The surface covered by this binder is a largely hydrophobic patch of helices and loops, edged with threonines, on a lipocalin-like domain-containing protein from Dyadobacter. The binder is a three-helix miniprotein of 64 residues.

Target sequence: MKITHYATRSLYAMLLAMALIVAACKDDKEPDAEPLDNNPIVGTWQLTAITPEPGAPPIGNIEQIKAVVPCIFEMKLTFNANNTIATADCPVAVTAIGTLVPVGTNAKWKVNGDKLTLTEGSNSEEFKITQTQTDLTVVVNTNTDTTKPPVNALLIFKRV

Starting binder: NSDEEIVEKILDELEILMKSMKKPEDFLFIRKAVIEIIEKFGPKYEKKIYRRILLVLFNLNANQ

Predicted starting complex, target first:
Amino acid sequence: MKITHYATRSLYAMLLAMALIVAACKDDKEPDAEPLDNNPIVGTWQLTAITPEPGAPPIGNIEQIKAVVPCIFEMKLTFNANNTIATADCPVAVTAIGTLVPVGTNAKWKVNGDKLTLTEGSNSEEFKITQTQTDLTVVVNTNTDTTKPPVNALLIFKRV
Amino acid sequence: NSDEEIVEKILDELEILMKSMKKPEDFLFIRKAVIEIIEKFGPKYEKKIYRRILLVLFNLNANQ
Repeated sequence: MKITHYATRSLYAMLLAMALIVAACKDDKEPDAEPLDNNPIVGTWQLTAITPEPGAPPIGNIEQIKAVVPCIFEMKLTFNANNTIATADCPVAVTAIGTLVPVGTNAKWKVNGDKLTLTEGSNSEEFKITQTQTDLTVVVNTNTDTTKPPVNALLIFKRV
Repeated sequence: NSDEEIVEKILDELEILMKSMKKPEDFLFIRKAVIEIIEKFGPKYEKKIYRRILLVLFNLNANQ
């Protein structure tokens, strides 16, 4: 039995395989996408308020919404550095807000300036945002009837 | 399939009712109705129900 001869050849093959792996791992070829996005939106945000956009009609129904969905202001969105989105802490609110802002687990995000783009499959939608280190505001059209003028509201989030 | 049609009809009636309601406390009845529909017809309708209810609530002031 030539155990030492076999072990020597196996070690040499392992070293060659490691060299090939290292060469392959050095090659970052994602030309239009960063594997990690360092945009300030990265992190976890809690929905804390829904208010009318300045100049828009009042949203007279916030207390009515809270009566039907008591956990709505516990809802959380996480924007991951790999451009994915996670949701937590009120699935009903995520479902309902999802009719205005596509924030499901299959959604991808990108931020360019004050524009948040959410993409799910072939569907892309763009939203105006304002952000600070602690606050995120997303402008949404609450009027889903496209034959009518938009009625904009602000989804107001705090970083958690 | 007739369960889906029944649920849609109930949601149509709830929408009409909600458009006549003003006070937040009256909407606790809507929450109770939603819970009862989900209990009767099953959780597979929960998403459809809450989408309809919240869309109505967002749009109440825009149409009347």

All structures and effects here are computed rather than measured, with each outcome resting on how a structure prediction rates the interface. Each mutant is compared with the reference, the best design up to that point.

Problem: Would the L28I mutant be preferred over the starting design for engaging the target?

Solution: Yes, it is predicted to bind better. Leu28, in the binder's second helix, rests against target Ala67. Isoleucine, equally hydrophobic but branched nearer the backbone, only grazes that alanine, while binder Lys47 gains a contact with target Thr99. These small shifts do not clearly explain the improvement. L28I is carried forward.

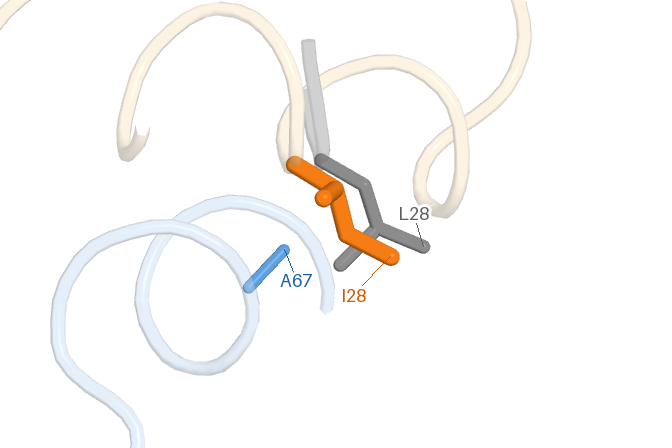
L28I beside target Ala67, with the old side chain in gray, the new one in orange and the target residue in blue. Dashes in these pictures mark polar contacts in a single prediction; some don't hold up in repeat predictions, and the text doesn't count them.

Problem: My colleague expects Y50W to bind more poorly than the reference. Do the predictions agree?

Solution: No, predicted binding is stronger. Tyr50, in the binder's third helix, lies against target Val92 and Ala96. Tryptophan keeps both and also reaches target Val68 and Val69, so its larger ring probably covers this hydrophobic patch more fully. Binder Leu55 also picks up target Leu100 and Thr142. Y50W joins the reference.

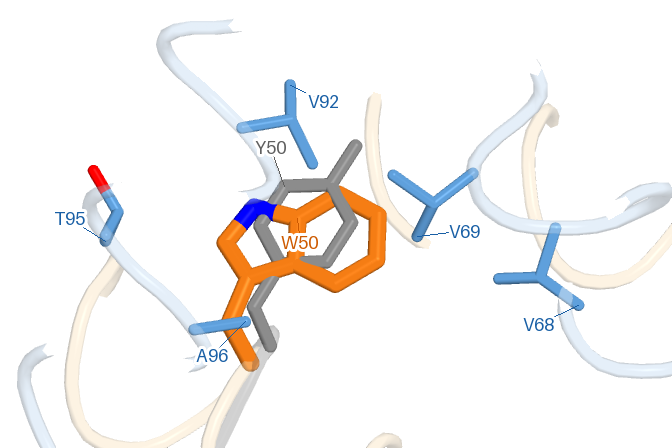
Y50W with target Val68, Val69, Val92, Thr95 and Ala96.

Problem: If we make L17M, do we lose predicted affinity?

Solution: No, modelled affinity is kept. Position 17 is in the binder's first helix, where neither leucine nor methionine makes a lasting contact with the target. Exchanging these hydrophobic side chains seems to matter little, and Leu17 stays.

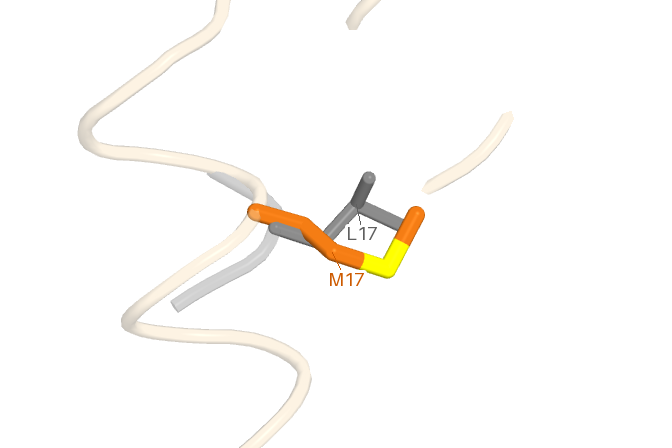
L17M, with no target residue near enough to be drawn.

Problem: What is your verdict on N59H: a help, a hindrance, or neither?

Solution: Neither, according to the prediction. Asn59, in the binder's third helix, only brushes target Thr142. Histidine presses against that threonine and hydrogen-bonds to it, and binder Trp50 adds a contact with target Thr95. The extra contacts bring no clear advantage, so the reference keeps Asn59.

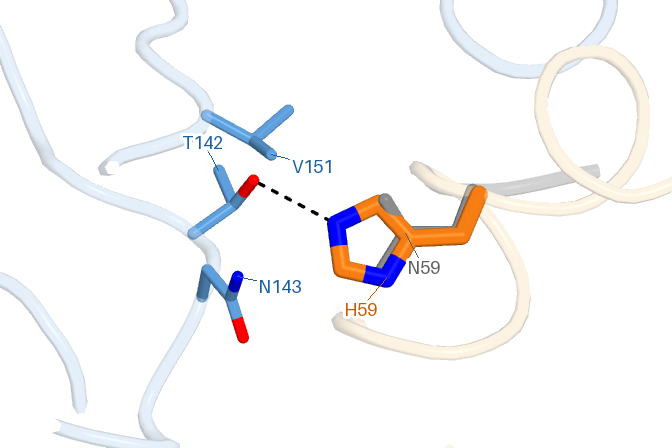
N59H with target Thr142, Asn143 and Val151.

Problem: Does R31V affect how the binder engages the target?

Solution: It seems to: predicted binding weakens greatly. Arg31, in the binder's second helix, lies across target Val68 and Pro70. With valine, the binder cannot be placed on the target with confidence, so there are no reliable new contacts to compare. A short, branched side chain may lack the reach or the polar tip needed here. Arg31 stays.

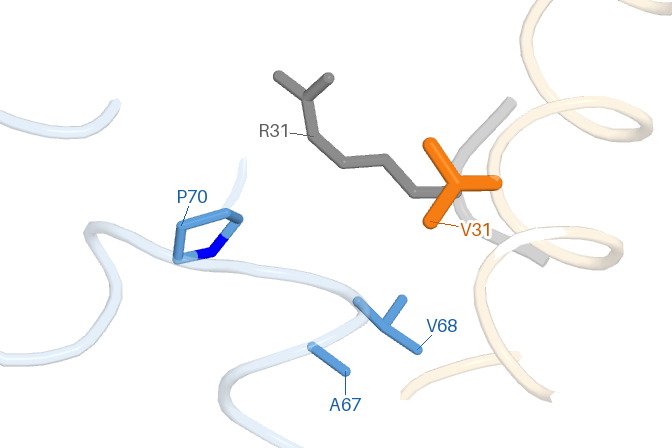
R31V with target Ala67, Val68 and Pro70.

Problem: Would the R51I mutant be preferred over the reference?

Solution: No, the reference is predicted to bind far better. Arg51, in the binder's third helix, leans on target Thr99 and hydrogen-bonds to its backbone. Isoleucine touches target Thr95 and Thr99 but cannot form that bond. Nearby packing also shifts: some contacts appear, but binder Trp50 loses target Val68 and Ala96, and binder Leu54 trades target Ile97 for Val69. The arginine may hold the helix where its neighbours fit best, and it is retained.

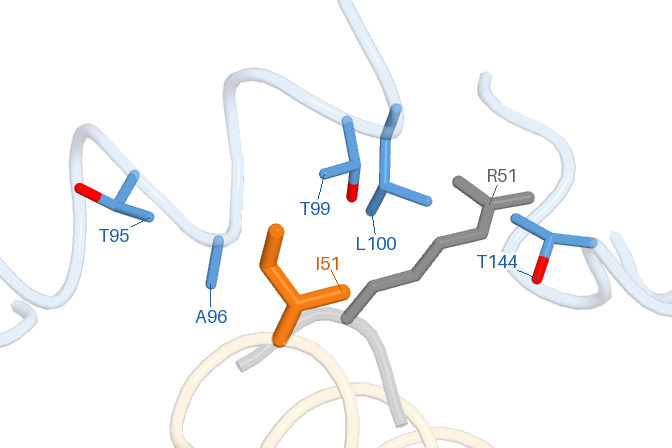
R51I with target Thr95, Ala96, Thr99, Leu100 and Thr144.

Problem: Is it true, as my colleague thinks, that F58L lowers predicted binding?

Solution: No, the modelled binding is stronger. Phe58, in the binder's third helix, contacts target Ile50, Ile65, Leu100 and Thr142. Leucine keeps only Ile50 of these, along with the backbone-to-backbone hydrogen bond to target Gly60.

The gains come elsewhere. Binder Lys22 forms a backbone hydrogen bond to target Gln64, binder Trp50 meets target Thr95, and binder Asn61 settles against target Ile59. A smaller side chain that is still hydrophobic may let the rest of the binder seat better. F58L is carried forward with L28I and Y50W.

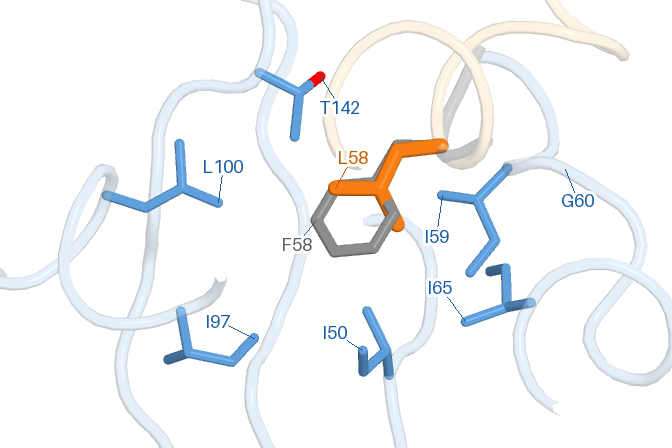
F58L with target Ile50, Ile59, Gly60, Ile65, Ile97, Leu100 and Thr142.

Problem: Should we expect to lose affinity with A62Q?

Solution: No, computed affinity is about the same. Ala62, near the end of the binder's third helix, skims target Pro57 and Pro58. The longer glutamine makes firmer contact with Pro57, but a proline ring offers its amide little, which may be why nothing is gained. Ala62 remains.

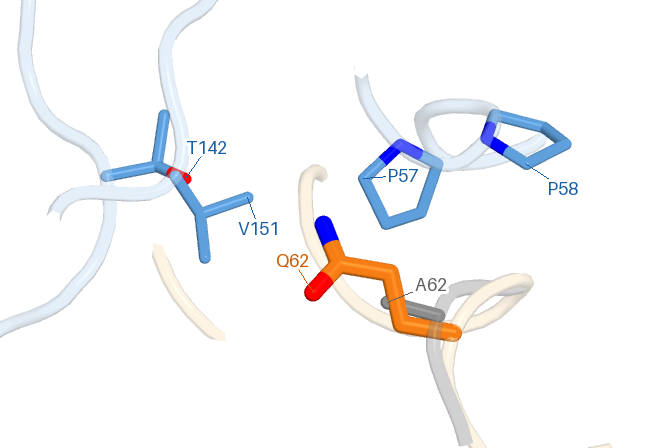
A62Q with target Pro57, Pro58, Thr142 and Val151.

Problem: Would you call K48M a help, a hindrance, or neither?

Solution: Neither, as modelled. Although position 48 lies in the binder's third helix, neither lysine nor methionine engages the target consistently there. Removing the charge has no evident effect, and the reference is unchanged.

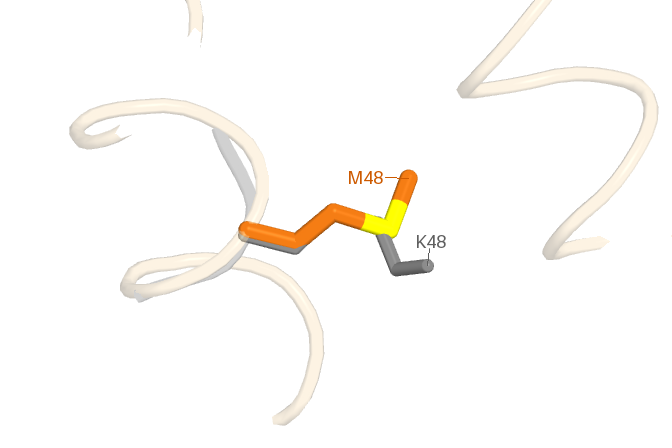
K48M, with no target residue within drawing distance.

Problem: Can you tell me whether K47R affects binding?

Solution: It doesn't appear to in the prediction. Lys47, in the binder's third helix, lightly touches target Thr95 and Thr99. Arginine keeps the positive charge and lies more closely against Thr99, but this conservative exchange earns no advantage. Lys47 is kept.

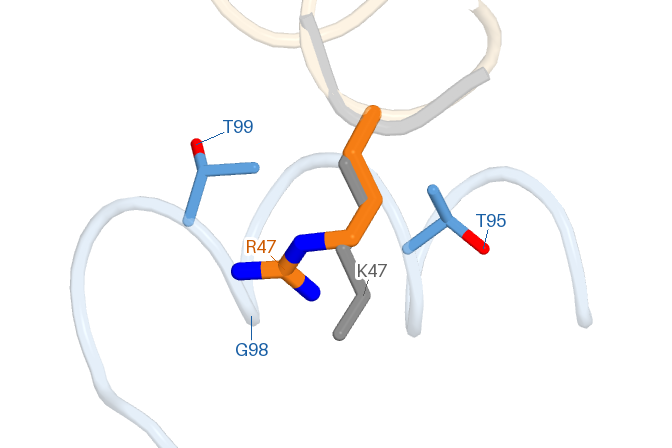
K47R with target Thr95, Gly98 and Thr99.

Problem: Would K44Q be favored over the reference for engaging the target?

Solution: No, neither is predicted to bind better. Lys44, early in the binder's third helix, has no persistent target contact, and the neutral glutamine finds none either. The edit is set aside.

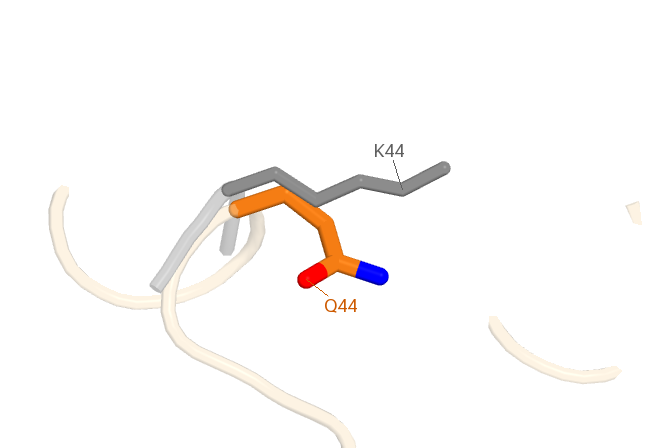
K44Q, with no target residue close enough to show.

Problem: My colleague expects R31Y to bind more poorly than the reference. What is your opinion?

Solution: The prediction supports your colleague, by a large margin. In the current reference, Arg31 of the binder's second helix hydrogen-bonds to the backbone of target Ala67 and rests on target Val68 and Pro70. Tyrosine retains only Val68. Binder Lys22, Trp50 and Asn61 also lose their links to target Gln64, Val69 and Ile59, respectively. Since both small valine and bulky tyrosine fare badly, the site probably depends on arginine's combination of a flexible stem and a hydrogen-bonding tip. Arg31 stays.

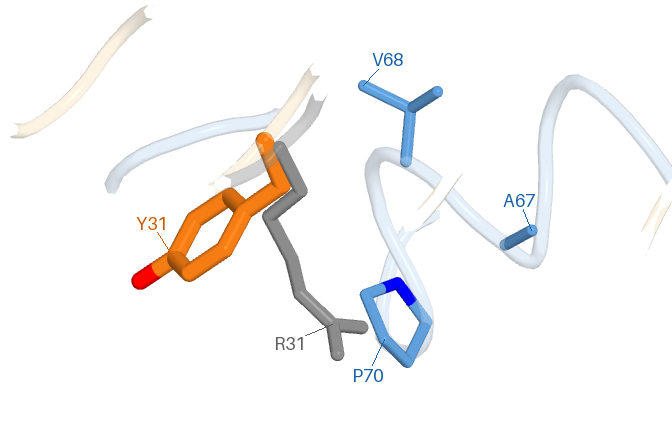
R31Y with target Ala67, Val68 and Pro70.

Problem: If we make N59K, does predicted affinity suffer?

Solution: Yes, it is predicted to fall. Binder Asn59 now hydrogen-bonds from the third helix to the backbone of target Thr142. Lysine keeps that bond and adds packing against the threonine. However, binder Asn61 loses both its hydrogen bond and its packing with target Ile59, and binder Lys22 loses its bond to target Gln64. Histidine was tolerated in an earlier reference, so lysine's length or charge may be what unsettles the fit. Asn59 is retained.

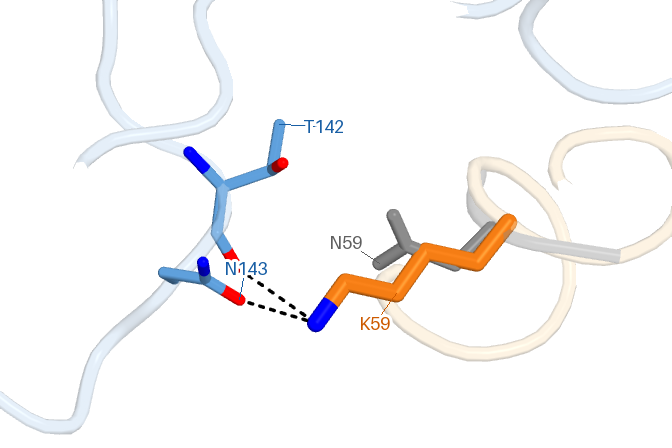
N59K with target Thr142 and Asn143.

Problem: Could you give me your verdict on A62S: help, hindrance, or neither?

Solution: Neither, really, as predicted binding is comparable. Serine adds a hydroxyl near the end of the binder's third helix but, like alanine, makes only glancing contact with target Pro57 and Pro58. As with glutamine, this suggests a tolerant position at the rim. The reference stands.

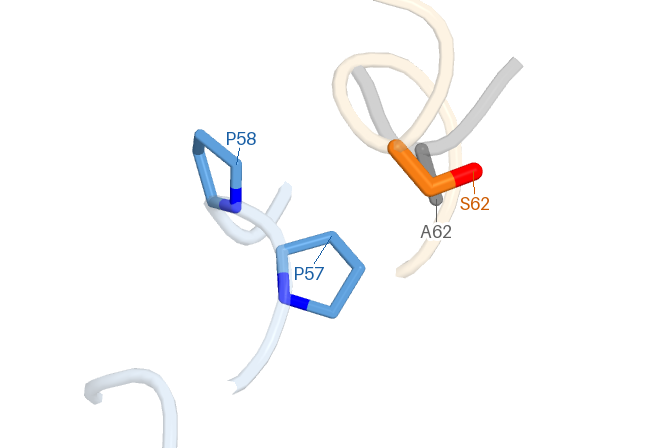
A62S with target Pro57 and Pro58.

Problem: Does L57R change how the binder holds the target?

Solution: It seems to: modelled binding weakens sharply. Leu57, in the binder's third helix, nestles against target Gln64, Ile65 and Val68. The arginine mutant yields no trustworthy arrangement of the complex. A likely reason is the cost of forcing a long, charged side chain into a mostly nonpolar site. Leu57 stays.

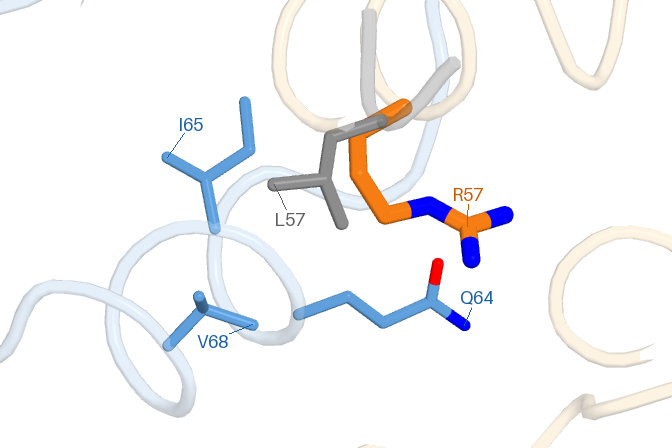
L57R with target Gln64, Ile65 and Val68.

Problem: Would the L58E mutant be preferred over the reference?

Solution: No, the reference is expected to bind much better. Leu58, in the binder's third helix, sits against target Ile50, with its backbone bonded to that of target Gly60. With glutamate, the binder's placement becomes uncertain. Phenylalanine and leucine both support an interface here, so the trouble is probably a negative charge buried among hydrophobic residues. The edit is not adopted.

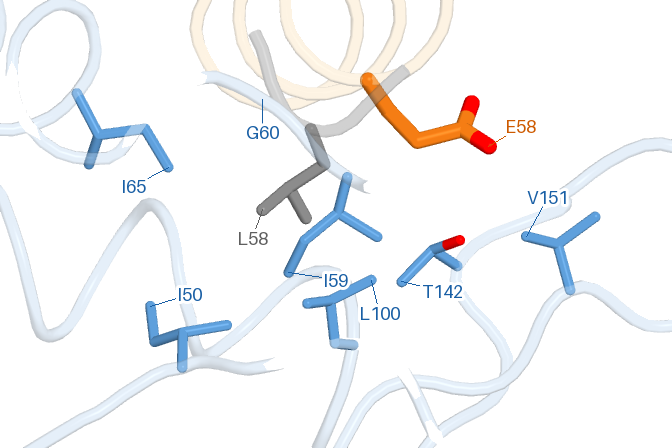
L58E with target Ile50, Ile59, Gly60, Ile65, Leu100, Thr142 and Val151.

The best design overall carries L28I, Y50W and F58L. Its interface is modelled with confidence, and it is predicted to bind far better than the starting design.

Final binder: NSDEEIVEKILDELEILMKSMKKPEDFIFIRKAVIEIIEKFGPKYEKKIWRRILLVLLNLNANQ

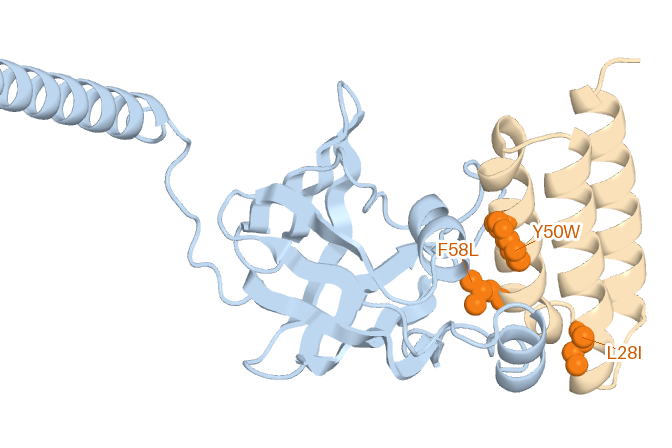
The whole final complex, with the target in pale blue, the binder in pale orange and the side chains changed by L28I, Y50W and F58L as orange spheres.

For this target, the predictions favor a hydrophobic face on the binder's third helix. Trp50 spans the target's valine-rich patch, Leu54 meets target Ala96, Ile97 and Leu100, Leu57 meets target Ile65 and Val68, and Leu58 meets target Ile50. Size has to suit the site: the larger aromatic is favored at binder position 50, but leucine beats phenylalanine at 58. In the second helix, isoleucine is preferred to leucine at 28, for unclear reasons.

Around that face, the predictions favor polar side chains that reach the target's backbone: binder Arg31 to target Ala67, binder Arg51 to target Thr99, and binder Asn59 to target Thr142. They disfavor valine or tyrosine at binder position 31, isoleucine at 51, lysine at 59, and the charged replacements tried at 57 and 58. The edits at binder positions 17, 44, 47, 48 and 62 make little predicted difference, and an added contact alone is no sign of a better design.